A tyrosine on a loop of the target, a reverse transcriptase-like protein from Tissierellia, is the landmark of this site, which also takes in helices and a neighbouring strand. The binder is a nanobody of 114 residues.

Target sequence: MIKAYLTWISTPYEGEDMEIRYRIFKDEELIVKESIFEEYTKPALCGLVSMSKLLKELEKHIKDEIVVVINDGALFEMLNGTSRTKKEEVQYLGHKVRKAIDKFYNIRIENISGNHLEIQEWSNILKP

Starting nanobody: DVQLQESGGGLVQAGGSLRLSCAASGSLNPNDNRGWWRQAPGKEREFVARISPSGSIILADSVKGRFTISIDSAENTLALQMNRLKPEDTAVYYCFAGLFGEYWGQGTQVTVSS

Backbone model:
Amino acid sequence: MIKAYLTWISTPYEGEDMEIRYRIFKDEELIVKESIFEEYTKPALCGLVSMSKLLKELEKHIKDEIVVVINDGALFEMLNGTSRTKKEEVQYLGHKVRKAIDKFYNIRIENISGNHLEIQEWSNILKP
Amino acid sequence: DVQLQESGGGLVQAGGSLRLSCAASGSLNPNDNRGWWRQAPGKEREFVARISPSGSIILADSVKGRFTISIDSAENTLALQMNRLKPEDTAVYYCFAGLFGEYWGQGTQVTVSS
Repeated sequence: MIKAYLTWISTPYEGEDMEIRYRIFKDEELIVKESIFEEYTKPALCGLVSMSKLLKELEKHIKDEIVVVINDGALFEMLNGTSRTKKEEVQYLGHKVRKAIDKFYNIRIENISGNHLEIQEWSNILKP
Repeated sequence: DVQLQESGGGLVQAGGSLRLSCAASGSLNPNDNRGWWRQAPGKEREFVARISPSGSIILADSVKGRFTISIDSAENTLALQMNRLKPEDTAVYYCFAGLFGEYWGQGTQVTVSS
């Protein structure tokens, strides 16, 4: 089983980079530790951009059982279709990310926001 | 709460056909995937087929050309049509729903005699 942990660190300052971090485990063994720096991205799009980058890396495991762990309710709602956003840019990128997910045999997205013990573990895994 | 229940399993001779169905008691997230896995005794569970909300279908190589996955819109049930069955298709077949949730049925036995 593949287990991936994803976060991003955005900035309010135009001209500064956003950092995308992910850690990928195969059968509890760390196989990928990455930090990607992207040019400034509007806060509303950061989660979708970050998920898109992780999904590209996960294509190497497209037939495997995959769990992606996030700590962000807004991203989770954008992906699961319960977001009420009317911003066309967010809806468009959300649609593209959902189509990328369709390539995977068995992938799950878990949102751990509100679960204190899981958030602590998630944060430790995603340290620099 | 969502519960999944399989039906349509049984005993069939090699070369025969079976149709499995999966009913949900509750509301699934409309953006969840739906699919089938199987487990033979002493083996790890094996992916069989998955259909996405967009209608995108993935079949395991071992069942391509023999199995068809579909959703019956009239009854809102997941189906697996299994044709040209082989003894190696013998397993417990599990209905699955999830991308954002994780729901498993209790399984239905399919036995293919040679």

All structures and binding effects here are computed, not measured, and may be mistaken. Numbering runs sequentially along each chain, without an antibody scheme. Each step makes substitutions in the template, the best nanobody so far, and is compared with it.

## Step 1: Position 56

Q: Binder S56, in CDR2, grazes target D102. What follows from S to D at position 56?

A: Predicted affinity falls sharply, and the model cannot place the variant reliably. Repulsion between the new carboxylate and target D102 is a likely cause.

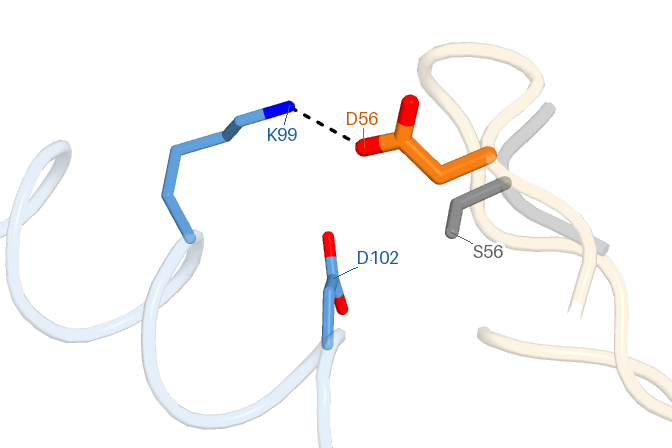
S to D at position 56 near target K99 and D102, with the old side chain gray, the new one orange and the target's residues blue. Dashes in these pictures mark polar contacts in a single prediction; only those that persist from model to model count as bonds in the text.

## Step 2: Position 99

Q: In CDR3, L99 rests against target I101 and I107, and its backbone hydrogen-bonds to that of target I109. What does L to D at position 99 do?

A: It is predicted to be strongly deleterious, leaving no dependable binding geometry. Burying a charge among isoleucines is probably too costly.

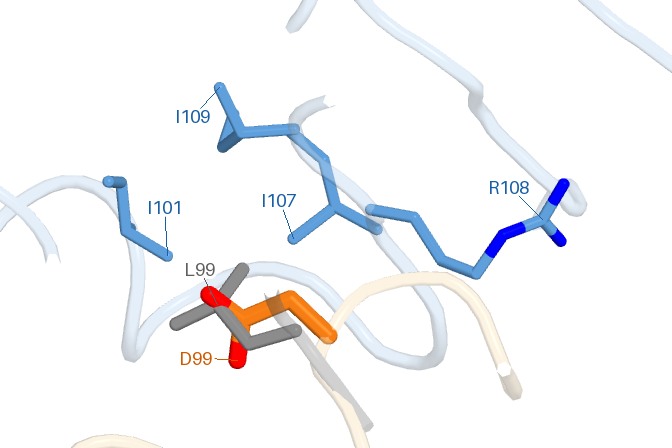
L to D at position 99, laid onto the earlier design's pose, with target I101, I107, R108 and I109.

## Step 3: Position 53

Q: P53, in CDR2, has no lasting contact with the target. How does P to G at position 53 fare?

A: Predicted affinity falls steeply, and the pose becomes uncertain. Contacts do not explain this, though glycine may loosen a loop that proline held in shape.

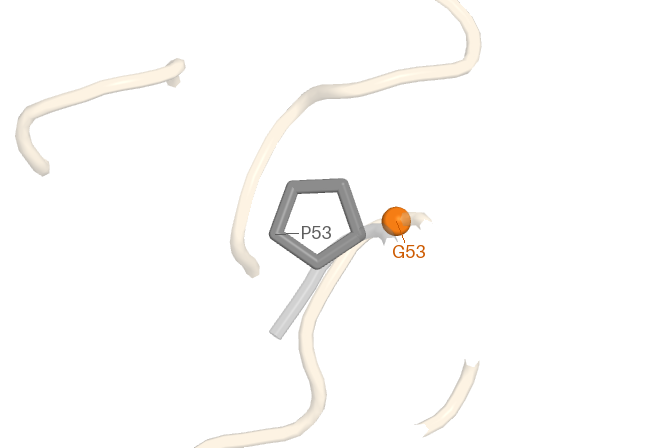
P to G at position 53, with no target residue close enough to draw.

## Step 4: CDR1 and CDR3

Q: Binder D32 and N33 make no steady contact, G98 brushes target I107, and E102 forms a salt bridge with target R108. What comes of D to Y at position 32, N to Q at 33, G to I at 98 and E to Q at 102?

A: The set is predicted to be deleterious. Y32 stays clear, and Q33 skims target I101, D102, F104 and I107. I98 leans on target R108, which Q102 now only grazes. Binder R45 loses its salt bridge to target E65, and L99 its packing on target I101. The interface may have shifted, but no single substitution can be blamed.

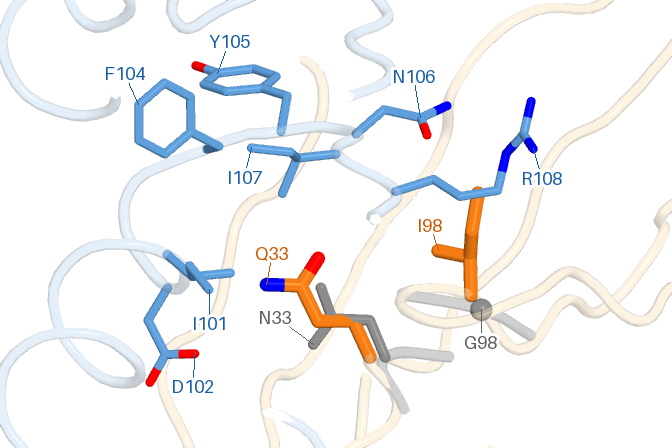
N to Q at position 33 and G to I at 98, with target I101, D102 and F104 through R108.

## Step 5: Position 96

Q: F96, at the base of CDR3, lightly touches target N106. What about F to D at position 96?

A: A large fall in affinity is predicted, with no trustworthy pose. So light a contact hardly accounts for it; the ring may instead support the nanobody's own structure.

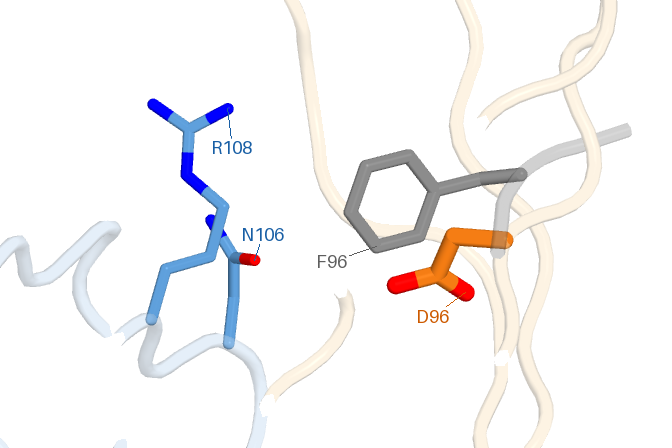
F to D at position 96, with target N106 and R108.

## Step 6: Position 98

Q: Binder G98 just reaches target I107. What is the effect of G to S at position 98?

A: Predicted affinity rises, and this variant becomes the template. S98 brushes target N106 and I107. In CDR1, N29 gains a hydrogen bond to target N80, while N31 stops packing there. Serine may steady CDR3, being less flexible than glycine.

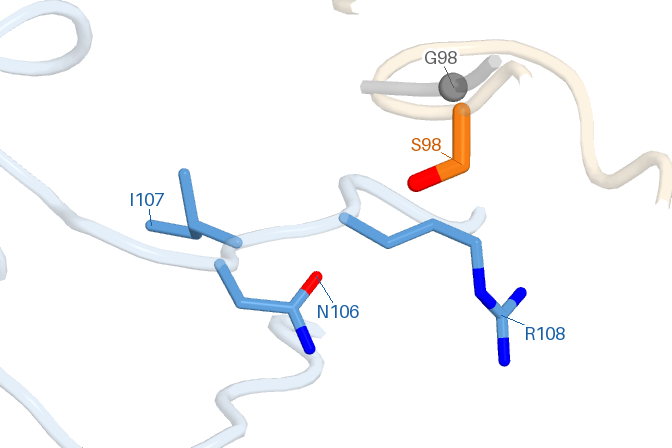
G to S at position 98, with target N106, I107 and R108.

## Step 7: Position 102

Q: Binder E102 packs against target R108 and pairs with its charge. What happens with E to Q at position 102 alone?

A: The substitution is predicted to be neutral, so the template stands. Q102 keeps the packing without the salt bridge, suggesting that the charge pair adds little.

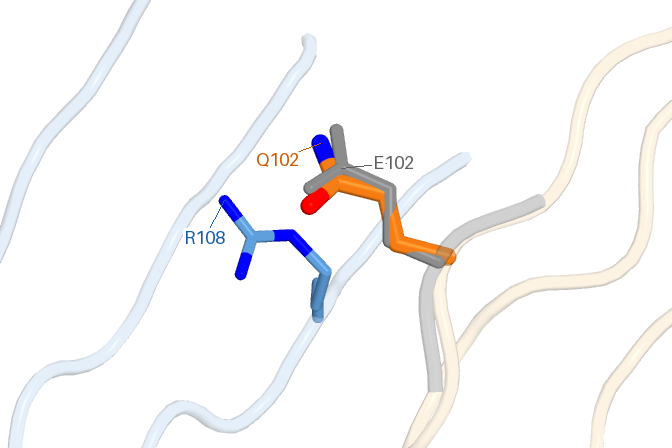
E to Q at position 102, with target R108.

## Step 8: Position 31

Q: Binder N31 hydrogen-bonds to the backbone of target N80. How does N to R at position 31 turn out?

A: Predicted affinity falls. R31 lies against target N80, G81 and R98, and L99 gains packing on target I109, but both N31's and N29's hydrogen bonds to target N80 disappear. In this template, those losses and the like charge of target R98 may outweigh the added packing.

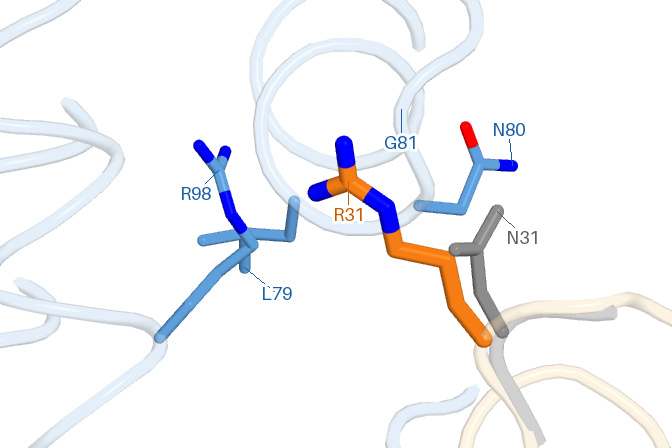
N to R at position 31, with target L79, N80, G81 and R98.

## Step 9: Position 98

Q: Binder S98 sits lightly against target N106 and I107. What does S to N at position 98 bring?

A: Predicted affinity holds about level, and serine stays. N98 hydrogen-bonds to target N106, perhaps only replacing bonds both would otherwise make with water.

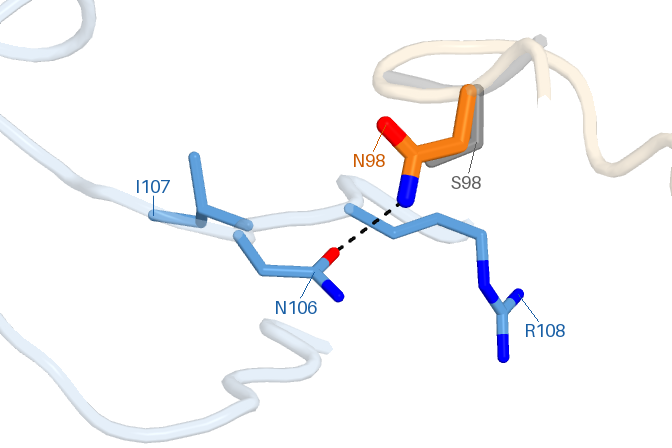
S to N at position 98, with target N106, I107 and R108.

## Step 10: Position 58

Q: I58, in CDR2, packs against the landmark tyrosine, target Y105. What results from I to Y at position 58?

A: It is predicted to be highly deleterious. Y58 contacts target K103 and Y105 and hydrogen-bonds to the K103 backbone. Across the interface, N31 regains packing on target N80 while N29 loses its bond there. The larger ring may nudge the nanobody out of position.

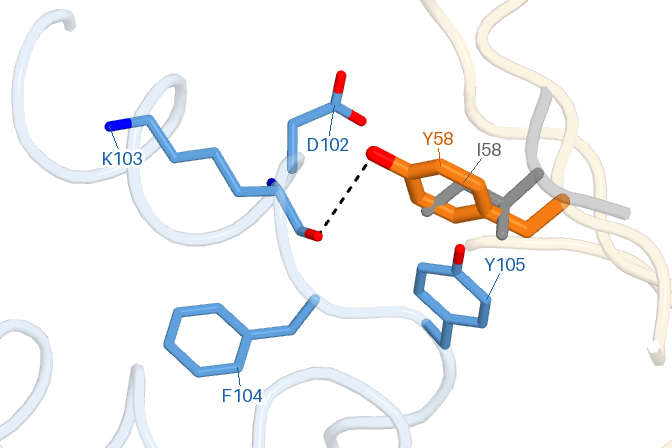
I to Y at position 58, with target D102, K103, F104 and Y105.

## Step 11: CDR1 and position 102

Q: Binder P30 and D32 have no regular contacts, N31 bonds to the target N80 backbone, and E102 pairs with target R108. What follows from P to S at position 30, N to R at 31, D to E at 32 and E to Q at 102?

A: Together they are predicted to be beneficial, and all enter the template. R31 again meets target N80, G81 and R98, Q102 lies on target R108, and S30 and E32 stay clear. N29's bond to target N80 and a salt bridge from binder R50 to target D102 are lost. Since R31 alone was unfavorable and Q102 neutral, the neighbouring substitutions may help CDR1 accommodate arginine, though this is not isolated.

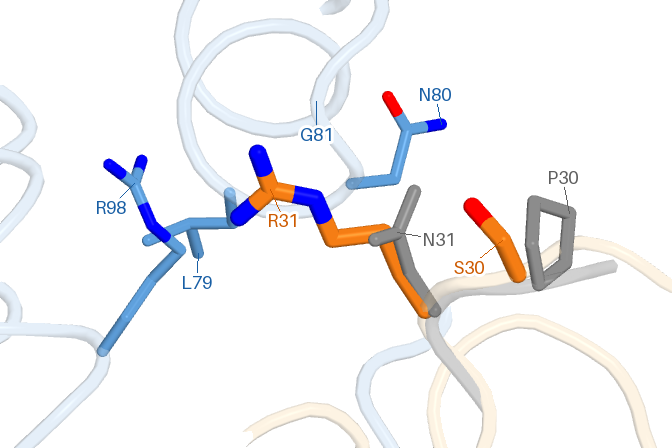
N to R at position 31 and P to S at 30, with target L79, N80, G81 and R98.

## Step 12: Position 56 and CDR3

Q: Binder S56 rests on target D102, S98 grazes target I107 and R108, and G101 also grazes R108. F100 nestles against target F76, L79, N80 and I109. What of S to G at position 56, S to D at 98, F to G at 100 and G to R at 101?

A: Predicted affinity falls drastically, and no reliable complex emerges. Removing the F100 ring from its largely hydrophobic patch is a plausible cause, but the others may contribute.

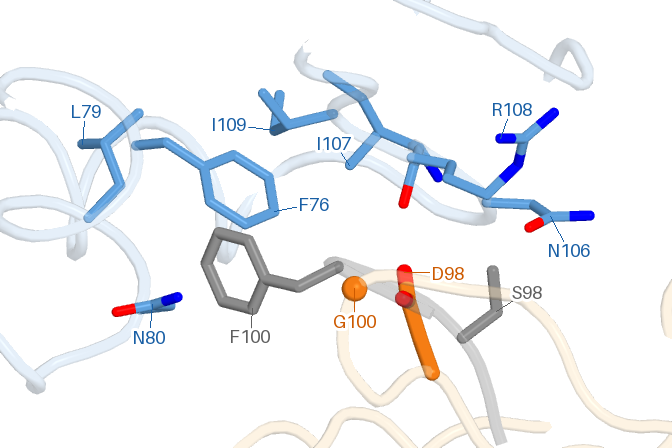
F to G at position 100 and S to D at 98, laid onto the earlier design's pose, with target F76, L79, N80 and N106 through I109.

## Step 13: Positions 31, 32, 98 and 102

Q: Binder R31 contacts target N80, G81 and R98, and E32 nothing steadily. S98 brushes target I107 and R108, and Q102 rests on R108. How do R to N at position 31, E to D at 32, S to G at 98 and Q to E at 102 fare?

A: These reversions are predicted to be strongly deleterious. N31 recovers its bond to the target N80 backbone and E102 its salt bridge, while G98 grazes target I107 and D32 stays clear. Only S30 now differs from the start, so it appears insufficient by itself.

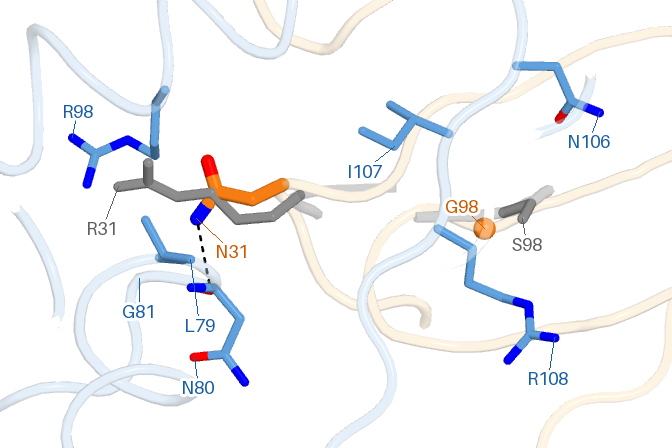
R to N at position 31 and S to G at 98, with target L79, N80, G81, R98 and N106 through R108.

## Step 14: All three loops

Q: Binder R31 lies on target N80, G81 and R98, and R50 hydrogen-bonds to the backbone of target D102 and F104. I58 touches target Y105, and G101 skims target R108. What comes of R to K at positions 31 and 50, I to T at 58 and G to S at 101?

A: Predicted affinity falls a long way. K31 no longer packs on target R98, nor Q102 on target R108. K50 keeps the backbone bonds and joins T58 on target Y105, S101 skims target R108, and S52 gains packing on target D102. With so much preserved, the contacts reveal no clear culprit.

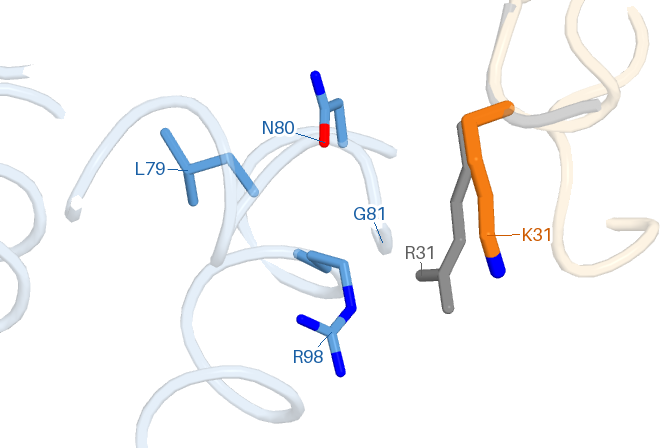
R to K at position 31, with target L79, N80, G81 and R98.

## Step 15: Position 53

Q: Binder P53 still has no lasting target contact. What does P to G at position 53 do in the present template?

A: This time predicted affinity rises, and glycine is carried forward. G53 makes no steady contact either, and F100 loses its packing on target I109. Contacts leave the gain unexplained; the contrast with step 3 suggests that flexibility here depends on the substitutions adopted since.

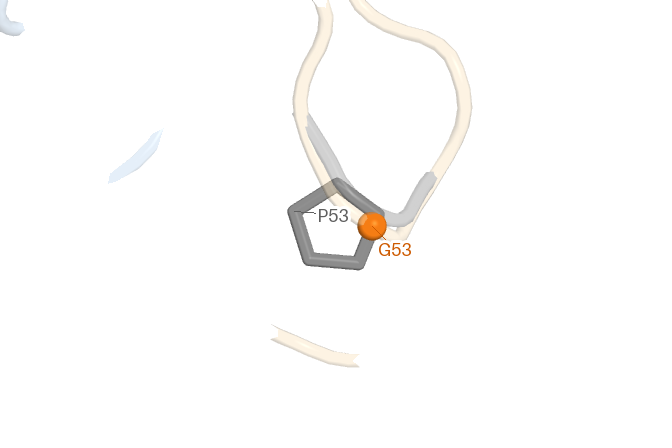
P to G at position 53, with no target residue near enough to show.

## Step 16: Position 102

Q: Binder Q102 rests against target R108. What is the effect of Q to E at position 102?

A: It is predicted to be neutral, and glutamine remains. The salt bridge returns and binder W37 gains contact with target E65. As in step 7, the charge pair seems dispensable, perhaps because water competes for it.

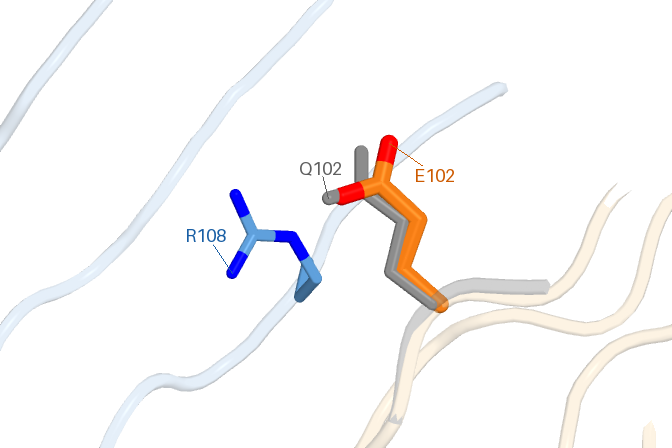
Q to E at position 102, with target R108.

## What the target wants

The best design comes from step 15. It carries S30, R31, E32, G53, S98 and Q102, with a confidently modelled interface and predicted affinity far above the start.

Final nanobody: DVQLQESGGGLVQAGGSLRLSCAASGSLNSRENRGWWRQAPGKEREFVARISGSGSIILADSVKGRFTISIDSAENTLALQMNRLKPEDTAVYYCFASLFGQYWGQGTQVTVSS

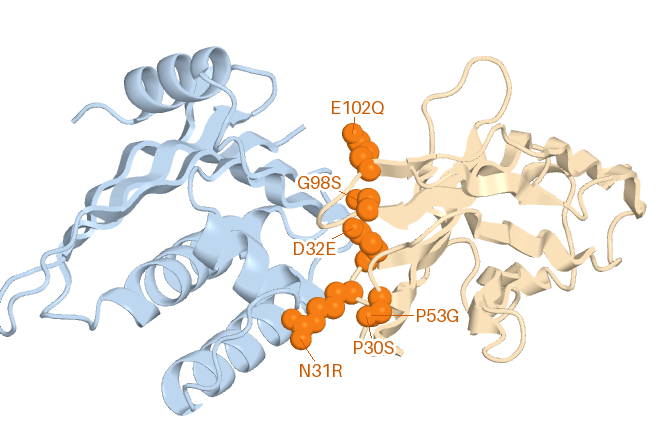
The whole final complex, target pale blue and binder pale orange, with side chains that differ from the start as orange spheres.

The predictions favor a hydrophobic CDR3 tip: L99 against target I101, I107 and I109, and F100 against target F76, L79 and N80. Position 98 suits a small polar residue, and position 102 accepts glutamine or glutamate against target R108.

In CDR2, R50 bonds to the backbone of target D102 and F104, while serines 52, 54 and 56 surround D102. Binder I58 and F47 meet target Y105, and framework W37 and R45 engage target N106 and E65, respectively. In CDR1, N29 bonds to the backbone of target N80, and R31 to that of target M78 and L79, although R31, like G53, is favored only alongside other substitutions.

The predictions argue against aspartate at binder positions 56, 96 and 99, against tyrosine at 58, and against assuming that an extra hydrogen bond or salt bridge means tighter binding.